Q: The target is a DSBA-like thioredoxin domain-containing protein from Streptomyces, possibly just one domain of it: MDGARPGRLAGMNDSPARADAPVLDVWCELQCSDCRSALDDLRALRARYGDRLELRLRHFPLEKHKHAFAAAQAAEEALVQGRGWEYVEAVLGRVERLDREGEPFLVEVAGELGLDAEEFDTALIDGRHILVVDADQAEGKAIGVTGTPTYVIGGERLDGGKSQEGLRERVTEIADRLLAEQE

The starting minibinder is: VVEEMDELVRDNDFSPNRRGHYYRFKRRYEAALRSGDGREARRFSPKRLRKLMARFQEALRAQQ

Predicted complex (target, then binder):
Amino acid sequence: MDGARPGRLAGMNDSPARADAPVLDVWCELQCSDCRSALDDLRALRARYGDRLELRLRHFPLEKHKHAFAAAQAAEEALVQGRGWEYVEAVLGRVERLDREGEPFLVEVAGELGLDAEEFDTALIDGRHILVVDADQAEGKAIGVTGTPTYVIGGERLDGGKSQEGLRERVTEIADRLLAEQE
Amino acid sequence: VVEEMDELVRDNDFSPNRRGHYYRFKRRYEAALRSGDGREARRFSPKRLRKLMARFQEALRAQQ
């Protein structure tokens, strides 16, 4: 439900989704290589639906991934600075560097994207984004998310351990149904 | 303030990732004191640590 709270990371769309658009929530974290494949699906869904489907990235840092909590906060700061989608793509595309290098890599990517690197570095440590990340994780746990990526649309939870073609197809089926119901 | 935050983290069941977050803050703060870097000392000050502590406390309340 509530990905619309003030200050929440919402909307990975190129332009604002319609007010009545069905919502696709994707619980994800940036140290998860399977979430890299989720970006391909989200890109395809963005191209297919435009503003008729709201895509939201929801934070679910896995405890086994040492840098996932920091990376989630980094994604929030990138969103505040206007490059949230590009940042997520850049970090996931090089997840092995995040594994090896940690926070310095997160700041390096911010610099590559032209973000304010000093403010970015401060934001990774001063805790300004902790509550947003925690709220997403708590909501994910409450609805049964146990791993990443996990898709939720139309009240249906789809675990991301399946084929990406199968997940995209199922999301499309649900989205088309929900959009037809609005007519 | 550091002593208070140390107690908070010791006395509560925070995850390893969250404990690590505090320890990274603490490391930056202590390094700034040793080096005399006034900019770093302002970025990772006792006032900022109290804000971080409040966020940790809020996270505990949200977890019930």
């Amino acid at each position: 439900m509530d990905g619309a709270r003030p200050g929440r990371l919402a909307g990975m769309n190129d332009s604002p989704a319609r007010a009545d658009a069905p919502v696709l929530d994707v619980w994800c974290e940036l140290q998860c290589s399977d979430c890299r494949s989720a970006l391909d699906d989200l890109r395809a869904l963005r191209a297919r639906y435009g503003d008729r489907l709201e895509l939201r990235l929801r934070h679910f840092p896995l405890e086994k991934h040492k840098h996932a909590f920091a990376a989630a906060q980094a994604a929030e700061e990138a969103l505040v600075q206007g490059r949230g989608w590009e940042y997520v793509e850049a970090v996931l595309g090089r997840v092995e560097r995040l594994d090896r290098e940690g926070e310095p890599f997160l700041v390096e990517v911010a610099g590559e994207l032209g973000l304010d690197a000093e403010e970015f570095d401060t934001a990774l440590i001063d805790g300004r984004h902790i509550l947003v990340v925690d709220a997403d994780q708590a909501e994910g746990k409450a609805i049964g998310v146990t791993g990443t990526p996990t898709y939720v649309i139309g009240g249906e939870r789809l675990d991301g351990g399946k084929s990406q073609e199968g997940l995209r197809e199922r999301v499309t089926e649900i989205a088309d149904r929900l959009l037809a119901e609005q007519e | 303030v550091v002593e208070e935050m140390d107690e908070l983290v010791r006395d509560n069941d925070f995850s390893p990732n969250r404990r690590g977050h505090y320890y990274r803050f603490k490391r930056r703060y202590e390094a700034a004191l040793r080096s005399g870097d006034g900019r770093e000392a302002r970025r990772f000050s006792p006032k900022r640590l109290r804000k971080l502590m409040a966020r940790f406390q809020e996270a505990l309340r949200a977890q019930q």

A: All structures and binding outcomes here are computed predictions, not laboratory measurements.

Q: Is the binder variant Phe25Tyr/Leu52Phe/Arg55Asp predicted to bind less or more avidly than the starting design?

A: Far less avidly. Originally, binder Phe25 rests against target Ile125, Leu52 grazes the target's stretch from Ile125 to Ile130, and Arg55 lies against target Leu131. The variant has no reliable modelled placement, so its contacts cannot be read. Asp55 might be repelled by nearby target Asp126, but the three mutations cannot be separated. The start remains the working design.

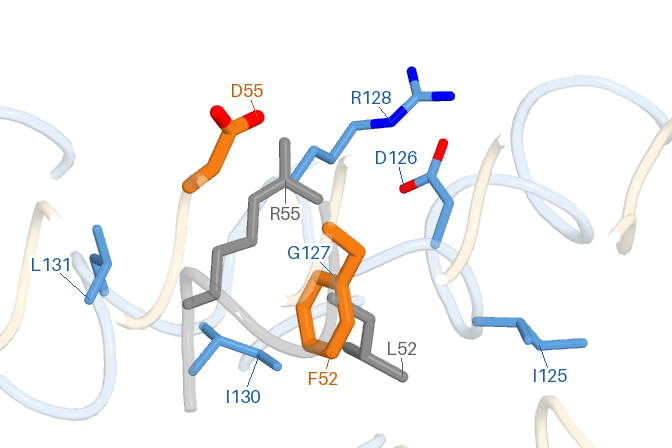
Leu52Phe and Arg55Asp near target Ile125, Asp126, Ile130 and Leu131, with old side chains gray, new ones orange and target residues blue. Only one of the repeated predictions is pictured each time, with dashes for its possible hydrogen bonds; only those that persist from model to model count as bonds in the text.

Q: Does Arg55Asn weaken or strengthen predicted binding?

A: Neither; it holds about steady. In the binder's fourth helix, position 55 trades its contact with target Leu131 for a hydrogen bond to the backbone of target Gly127. Elsewhere, salt bridges to target Asp121 and Glu118 disappear while binder Arg48 engages target Thr122. Gains and losses seem to cancel, and the working design is unchanged.

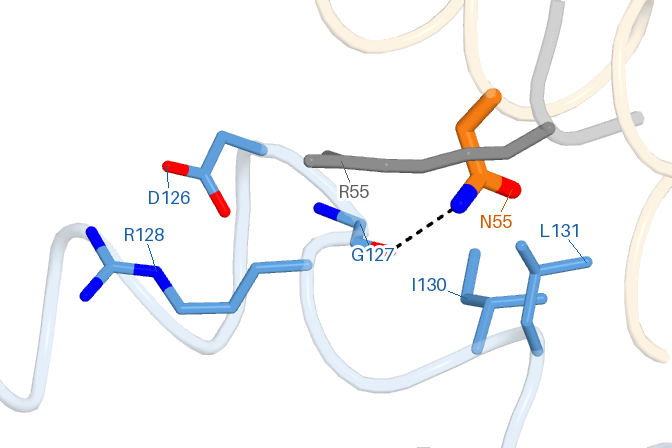
Arg55Asn beside target Gly127, Ile130 and Leu131.

Q: Does Arg55Asn/Glu58Leu leave the target bound more firmly in the model?

A: Yes, more firmly. Binder Asn55 now sits against target Ile130 and Leu131. Since Arg55Asn alone is neutral, Glu58Leu appears to make the difference, at least in this pairing. Yet Leu58 only brushes target Leu131, which the glutamate lay against, so the benefit may come from removing a negative charge beside a greasy patch on an acidic surface. Both mutations enter the working design.

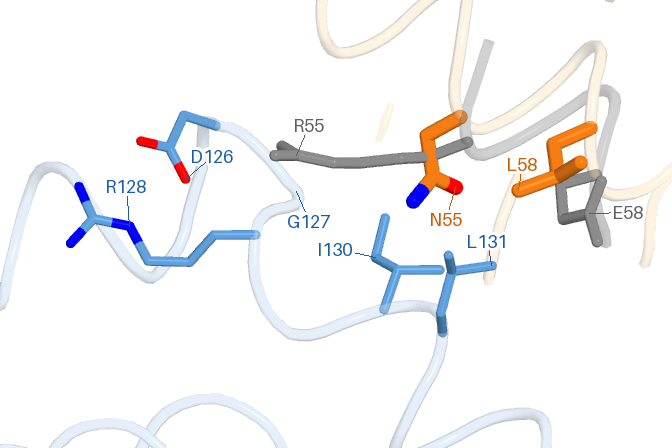
Arg55Asn and Glu58Leu near target Gly127, Ile130 and Leu131.

Q: With Phe44Tyr, is binding expected to be less or more avid than in the working design?

A: Less avid. Either ring at this binder loop position rests on target Ile125. With tyrosine, however, binder His21 loses its hydrogen bond to target Gln73 and its packing with target Phe69 and Ile125. The added hydroxyl may be awkward beside a nonpolar side chain and disturb how the binder sits. Phe44 stays.

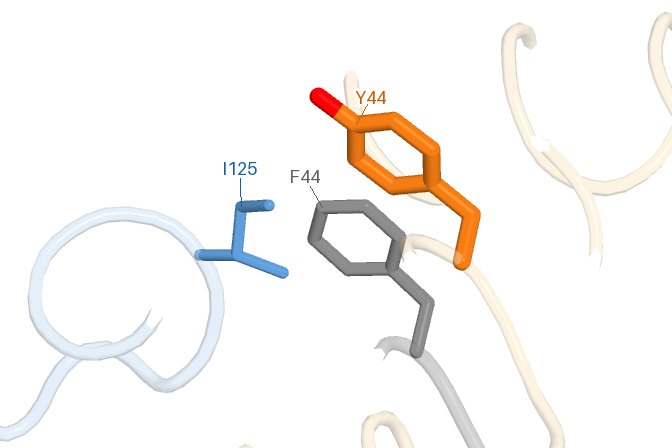
Phe44Tyr beside target Ile125.

Q: Does Asn17Gln/Phe25Trp/Leu58Met weaken or strengthen binding in the model?

A: It weakens it greatly. Binder Gln17 keeps the contact with target Phe69 and adds a hydrogen bond to the backbone of target His65. Trp25 still meets target Ile125, and Met58 lies closer against target Leu131. Meanwhile, binder Asn55 and Pro16 lose their packing. The larger side chains may nudge their neighbours away, but the contacts single out no culprit. None is kept.

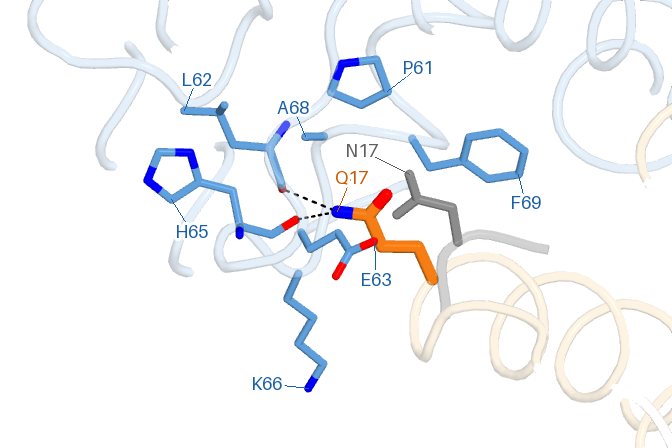
Asn17Gln near target His65, Lys66 and Phe69.

Q: Is the target predicted to be held more firmly with Arg43His/Phe56Tyr?

A: No, far less firmly. Arg43, in the binder's third helix, forms a salt bridge with target Asp121. The shorter, mostly neutral histidine loses it, although it hydrogen bonds to target Thr122. Tyr56 presses on target Ile130, which the phenylalanine only skimmed, and binder His21 loses its bond to target Gln73. The missing charge pair is a plausible cost, though either mutation could be responsible. Both are dropped.

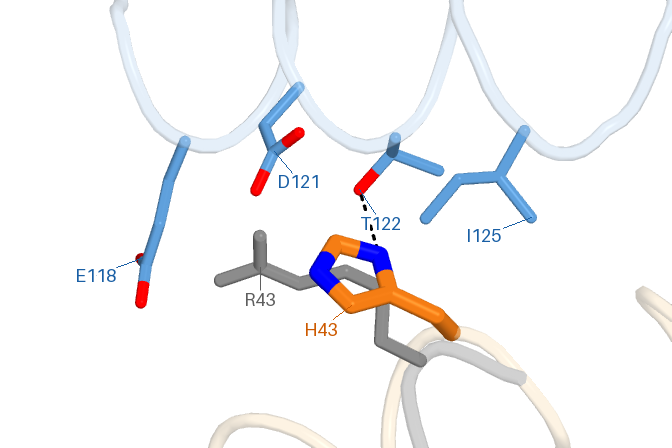
Arg43His near target Asp121, Thr122 and Ile125.

Q: Should the Arg28Lys variant bind less or more avidly, according to the prediction?

A: Less avidly. Arg28, in the binder's second helix, pairs with target Asp121 and leans on target Ile125, whereas lysine finds no lasting partner. The charge is the same, so arginine's longer reach and broad, flat tip probably matter. Arg28 stays.

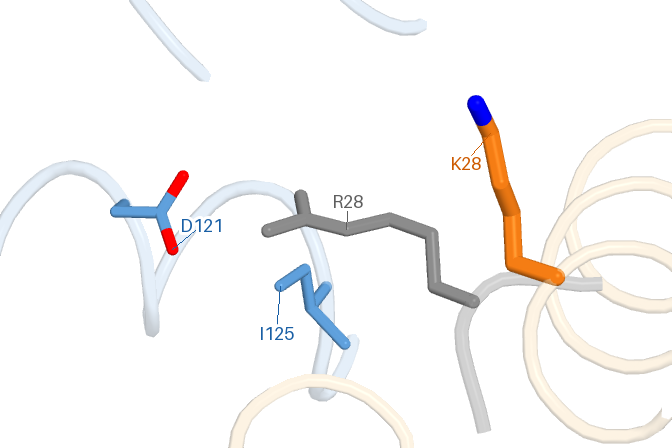
Arg28Lys near target Asp121 and Ile125.

Q: Does Arg28Lys/Phe44Asp weaken or strengthen the computed binding?

A: It weakens it sharply. Binder Lys28 now pairs with target Glu103 instead of Asp121, but Asp44 gives up the phenylalanine's hold on target Ile125, and binder Arg43 loses its salt bridge to Asp121. The drop exceeds that of Arg28Lys alone, which points to Phe44Asp: it probably uncovers a hydrophobic spot while bringing negative charge toward an acidic helix. Neither is kept.

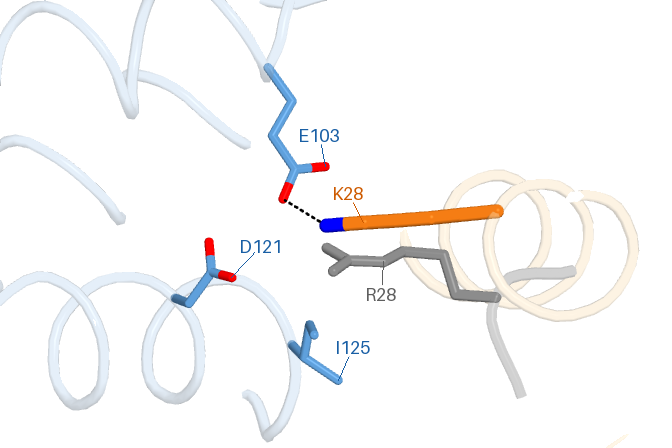
Arg28Lys near target Glu103, Asp121 and Ile125.

Q: Does His21Ile give a firmer predicted hold on the target?

A: No, a much looser one. From the binder's second helix, His21 touches target Phe69, Ile125 and Ile130, and hydrogen bonds to target Gln73 and the Ile125 backbone. Isoleucine retains only Phe69, and the whole binder shifts. A short, branched side chain apparently cannot fill the space that the flat ring occupies. The mutation is discarded.

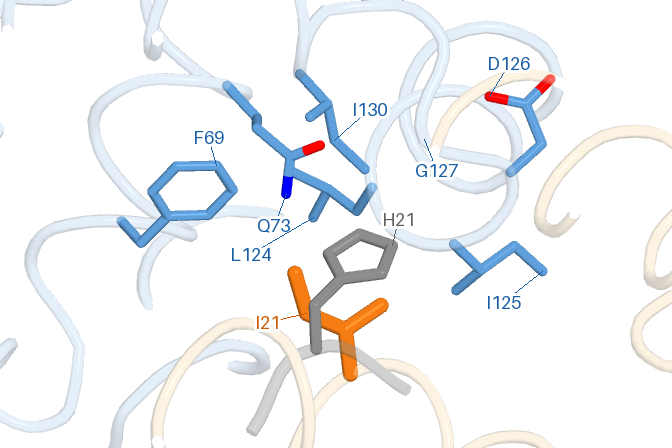
His21Ile among target Phe69, Gln73, Ile125 and Ile130.

Q: Is the His21Phe variant expected to bind less or more avidly?

A: More avidly. Binder Phe21 gives up the histidine's hydrogen bonds and nestles against target Phe69, Ala70 and Gln73. Nearby, binder Asn17 gains a hydrogen bond to the backbone of target Leu62. Taken with the isoleucine result, this suggests that the site rewards a flat, hydrophobic ring, and that greasiness alone is insufficient. Phe21 joins the working design.

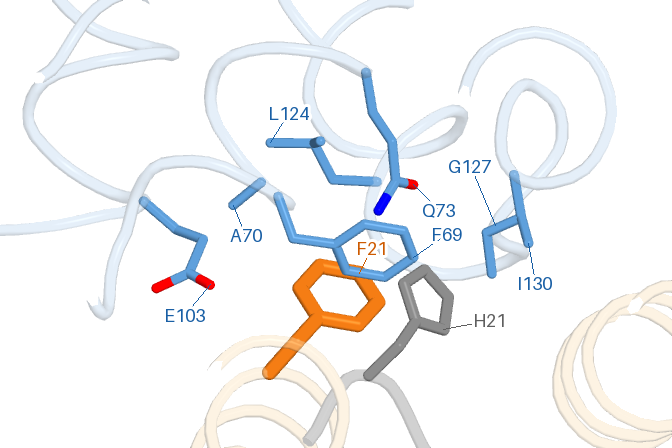
His21Phe among target Phe69, Ala70, Gln73 and Ile130.

Q: Does Glu7Arg/Lys51Leu/Ala59Val weaken or strengthen modelled binding?

A: It weakens it considerably. Position 7, in the binder's first helix, has no stable target contact with either residue. Leu51 still touches target Asp126 but cannot form the lysine's salt bridge. Val59 reaches target Ile130 and Asp134, which alanine hardly meets. Replacing a charge partner with a greasy group beside an aspartate is a likely cost, though it is not tested alone. The working design stands.

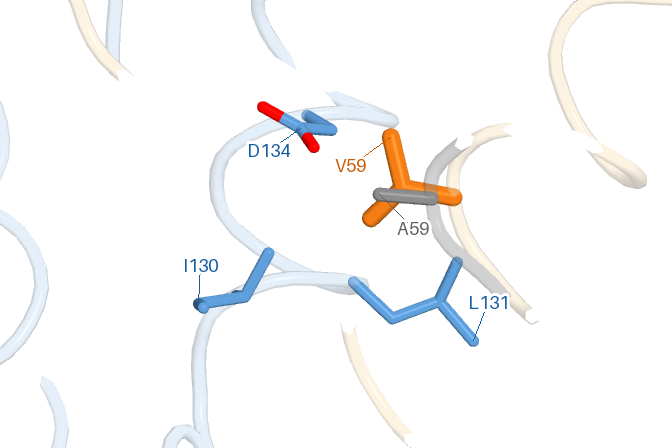
Ala59Val near target Ile130, Leu131 and Asp134.

Q: Does Arg18Leu/Leu58Ala/Ala59Val leave the target more firmly bound in the prediction?

A: Yes, more firmly. Binder Leu18 forfeits the arginine's salt bridge to target Asp134 but spans target Phe69 and Ile130. Ala58 largely withdraws from target Leu131, while Val59 settles against Leu131 and Asp134. Binder Asn17 also gains a hydrogen bond to target Gln137. Better coverage of the hydrophobic patch may outweigh the lost charge pair, but no single mutation can be credited. All three are carried forward.

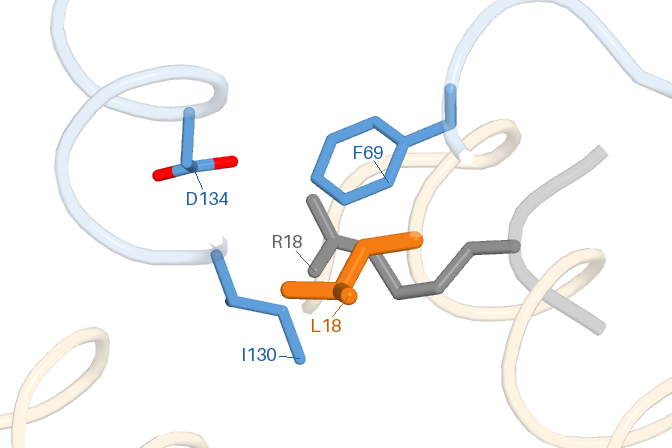
Arg18Leu near target Phe69, Ile130 and Asp134.

Q: Is Leu18Gln/Leu52Met predicted to make binding less or more avid?

A: Far less avid. Binder Gln18 hydrogen bonds to target Asp134 and keeps Ile130, but lets go of Phe69. Met52 touches target Ile125 and Asp126, yet the backbone hydrogen bond between position 52 and Asp126 is gone. Binder Asn17 also loses its hold on target Pro61 and Leu62. A polar group on the hydrophobic patch, a displaced backbone, or both could account for this. Neither is adopted.

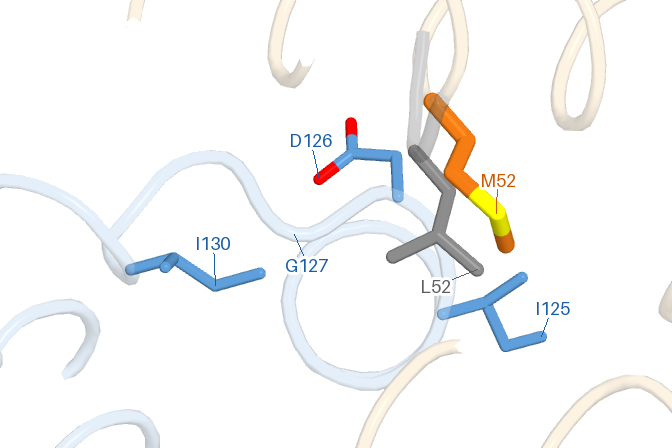
Leu52Met near target Ile125, Asp126, Gly127 and Ile130.

Q: Does Phe21His/Glu30Leu/Leu52Tyr weaken or strengthen the expected binding?

A: It weakens it. Binder His21 hydrogen bonds to target Gln73 and still touches Phe69, but lacks the phenylalanine's packing with Ala70 and Ile130. Position 30 has no persistent target contact either way. Tyr52 preserves the leucine's contacts with target Asp126, although neighbouring binder Lys51 loses its salt bridge there. The result fits the earlier preference for Phe21, but the other mutations may contribute. None is kept.

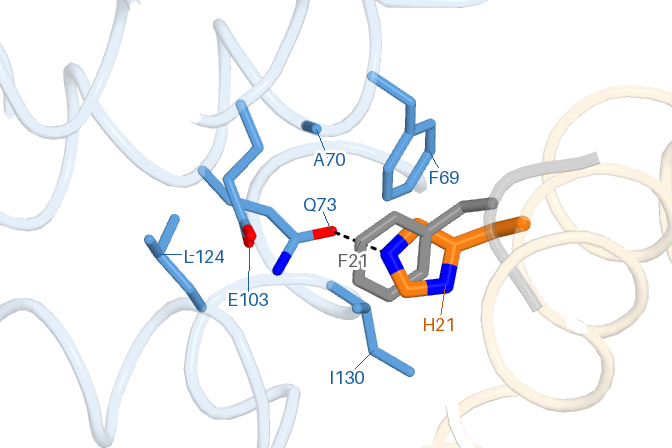
Phe21His among target Phe69, Ala70, Gln73 and Ile130.

Q: With Phe21Ile, is the target held more firmly in the model?

A: No, less firmly. Binder Phe21 contacts target Phe69, Ala70, Gln73 and Ile130, while isoleucine reaches only Phe69. Binder Asn17 again loses target Pro61 and Leu62. This lone mutation supports the inference that the site needs a ring's shape and reach. Phe21 stays.

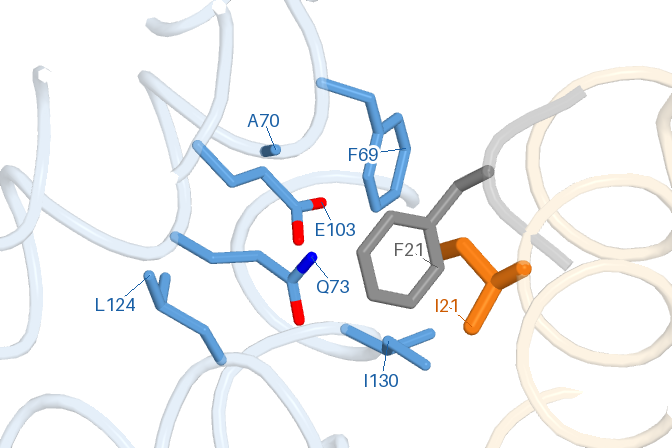
Phe21Ile among target Phe69, Ala70, Gln73 and Ile130.

Q: Which design comes out best overall?

A: The one carrying Arg18Leu/His21Phe/Arg55Asn/Glu58Ala/Ala59Val relative to the start. It is predicted to bind far better than the starting design, with a confidently modelled interface. Its sequence is: VVEEMDELVRDNDFSPNLRGFYYRFKRRYEAALRSGDGREARRFSPKRLRKLMANFQAVLRAQQ

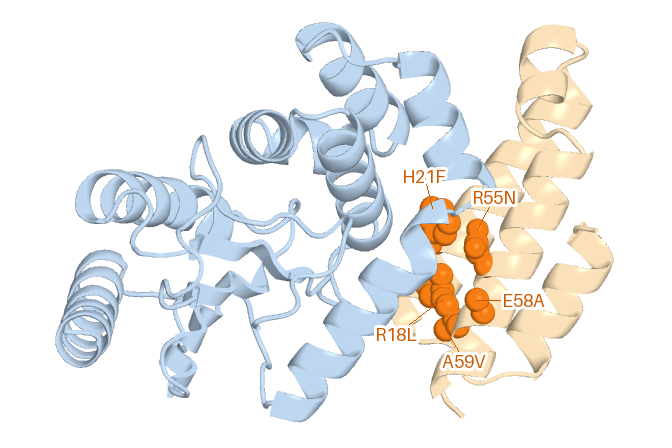
The whole final complex, with the target pale blue, the binder pale orange and side chains that differ from the start as orange spheres.

Q: What does this target want from a binder?

A: The predictions favor hydrophobic cover for target Phe69, Ile125, Ile130 and Leu131, with positive charges meeting the surrounding acids. The clearest preference is phenylalanine at binder position 21, against target Phe69, Ala70, Gln73 and Ile130, with another at 44 on target Ile125. Leu18 and Val59 extend that cover and position 58 can be small and uncharged, though this evidence comes from combined mutations.

Around that core, the predictions favor arginine at binder position 28, which pairs with target Glu103 in the final design. Less directly, they support Arg43 for target Asp121 and Lys51 for target Asp126. Binder Asn17, Leu52 and Asn55 hydrogen bond to the target's backbone, and binder Arg48 to target Thr122.

They argue against isoleucine at binder position 21, lysine at 28, and tyrosine or aspartate at 44. More tentatively, they discourage removing the positive charges at 43 and 51, putting glutamine at 18, or replacing Leu52. An added hydrogen bond is no guarantee of stronger predicted binding when it comes at the expense of packing.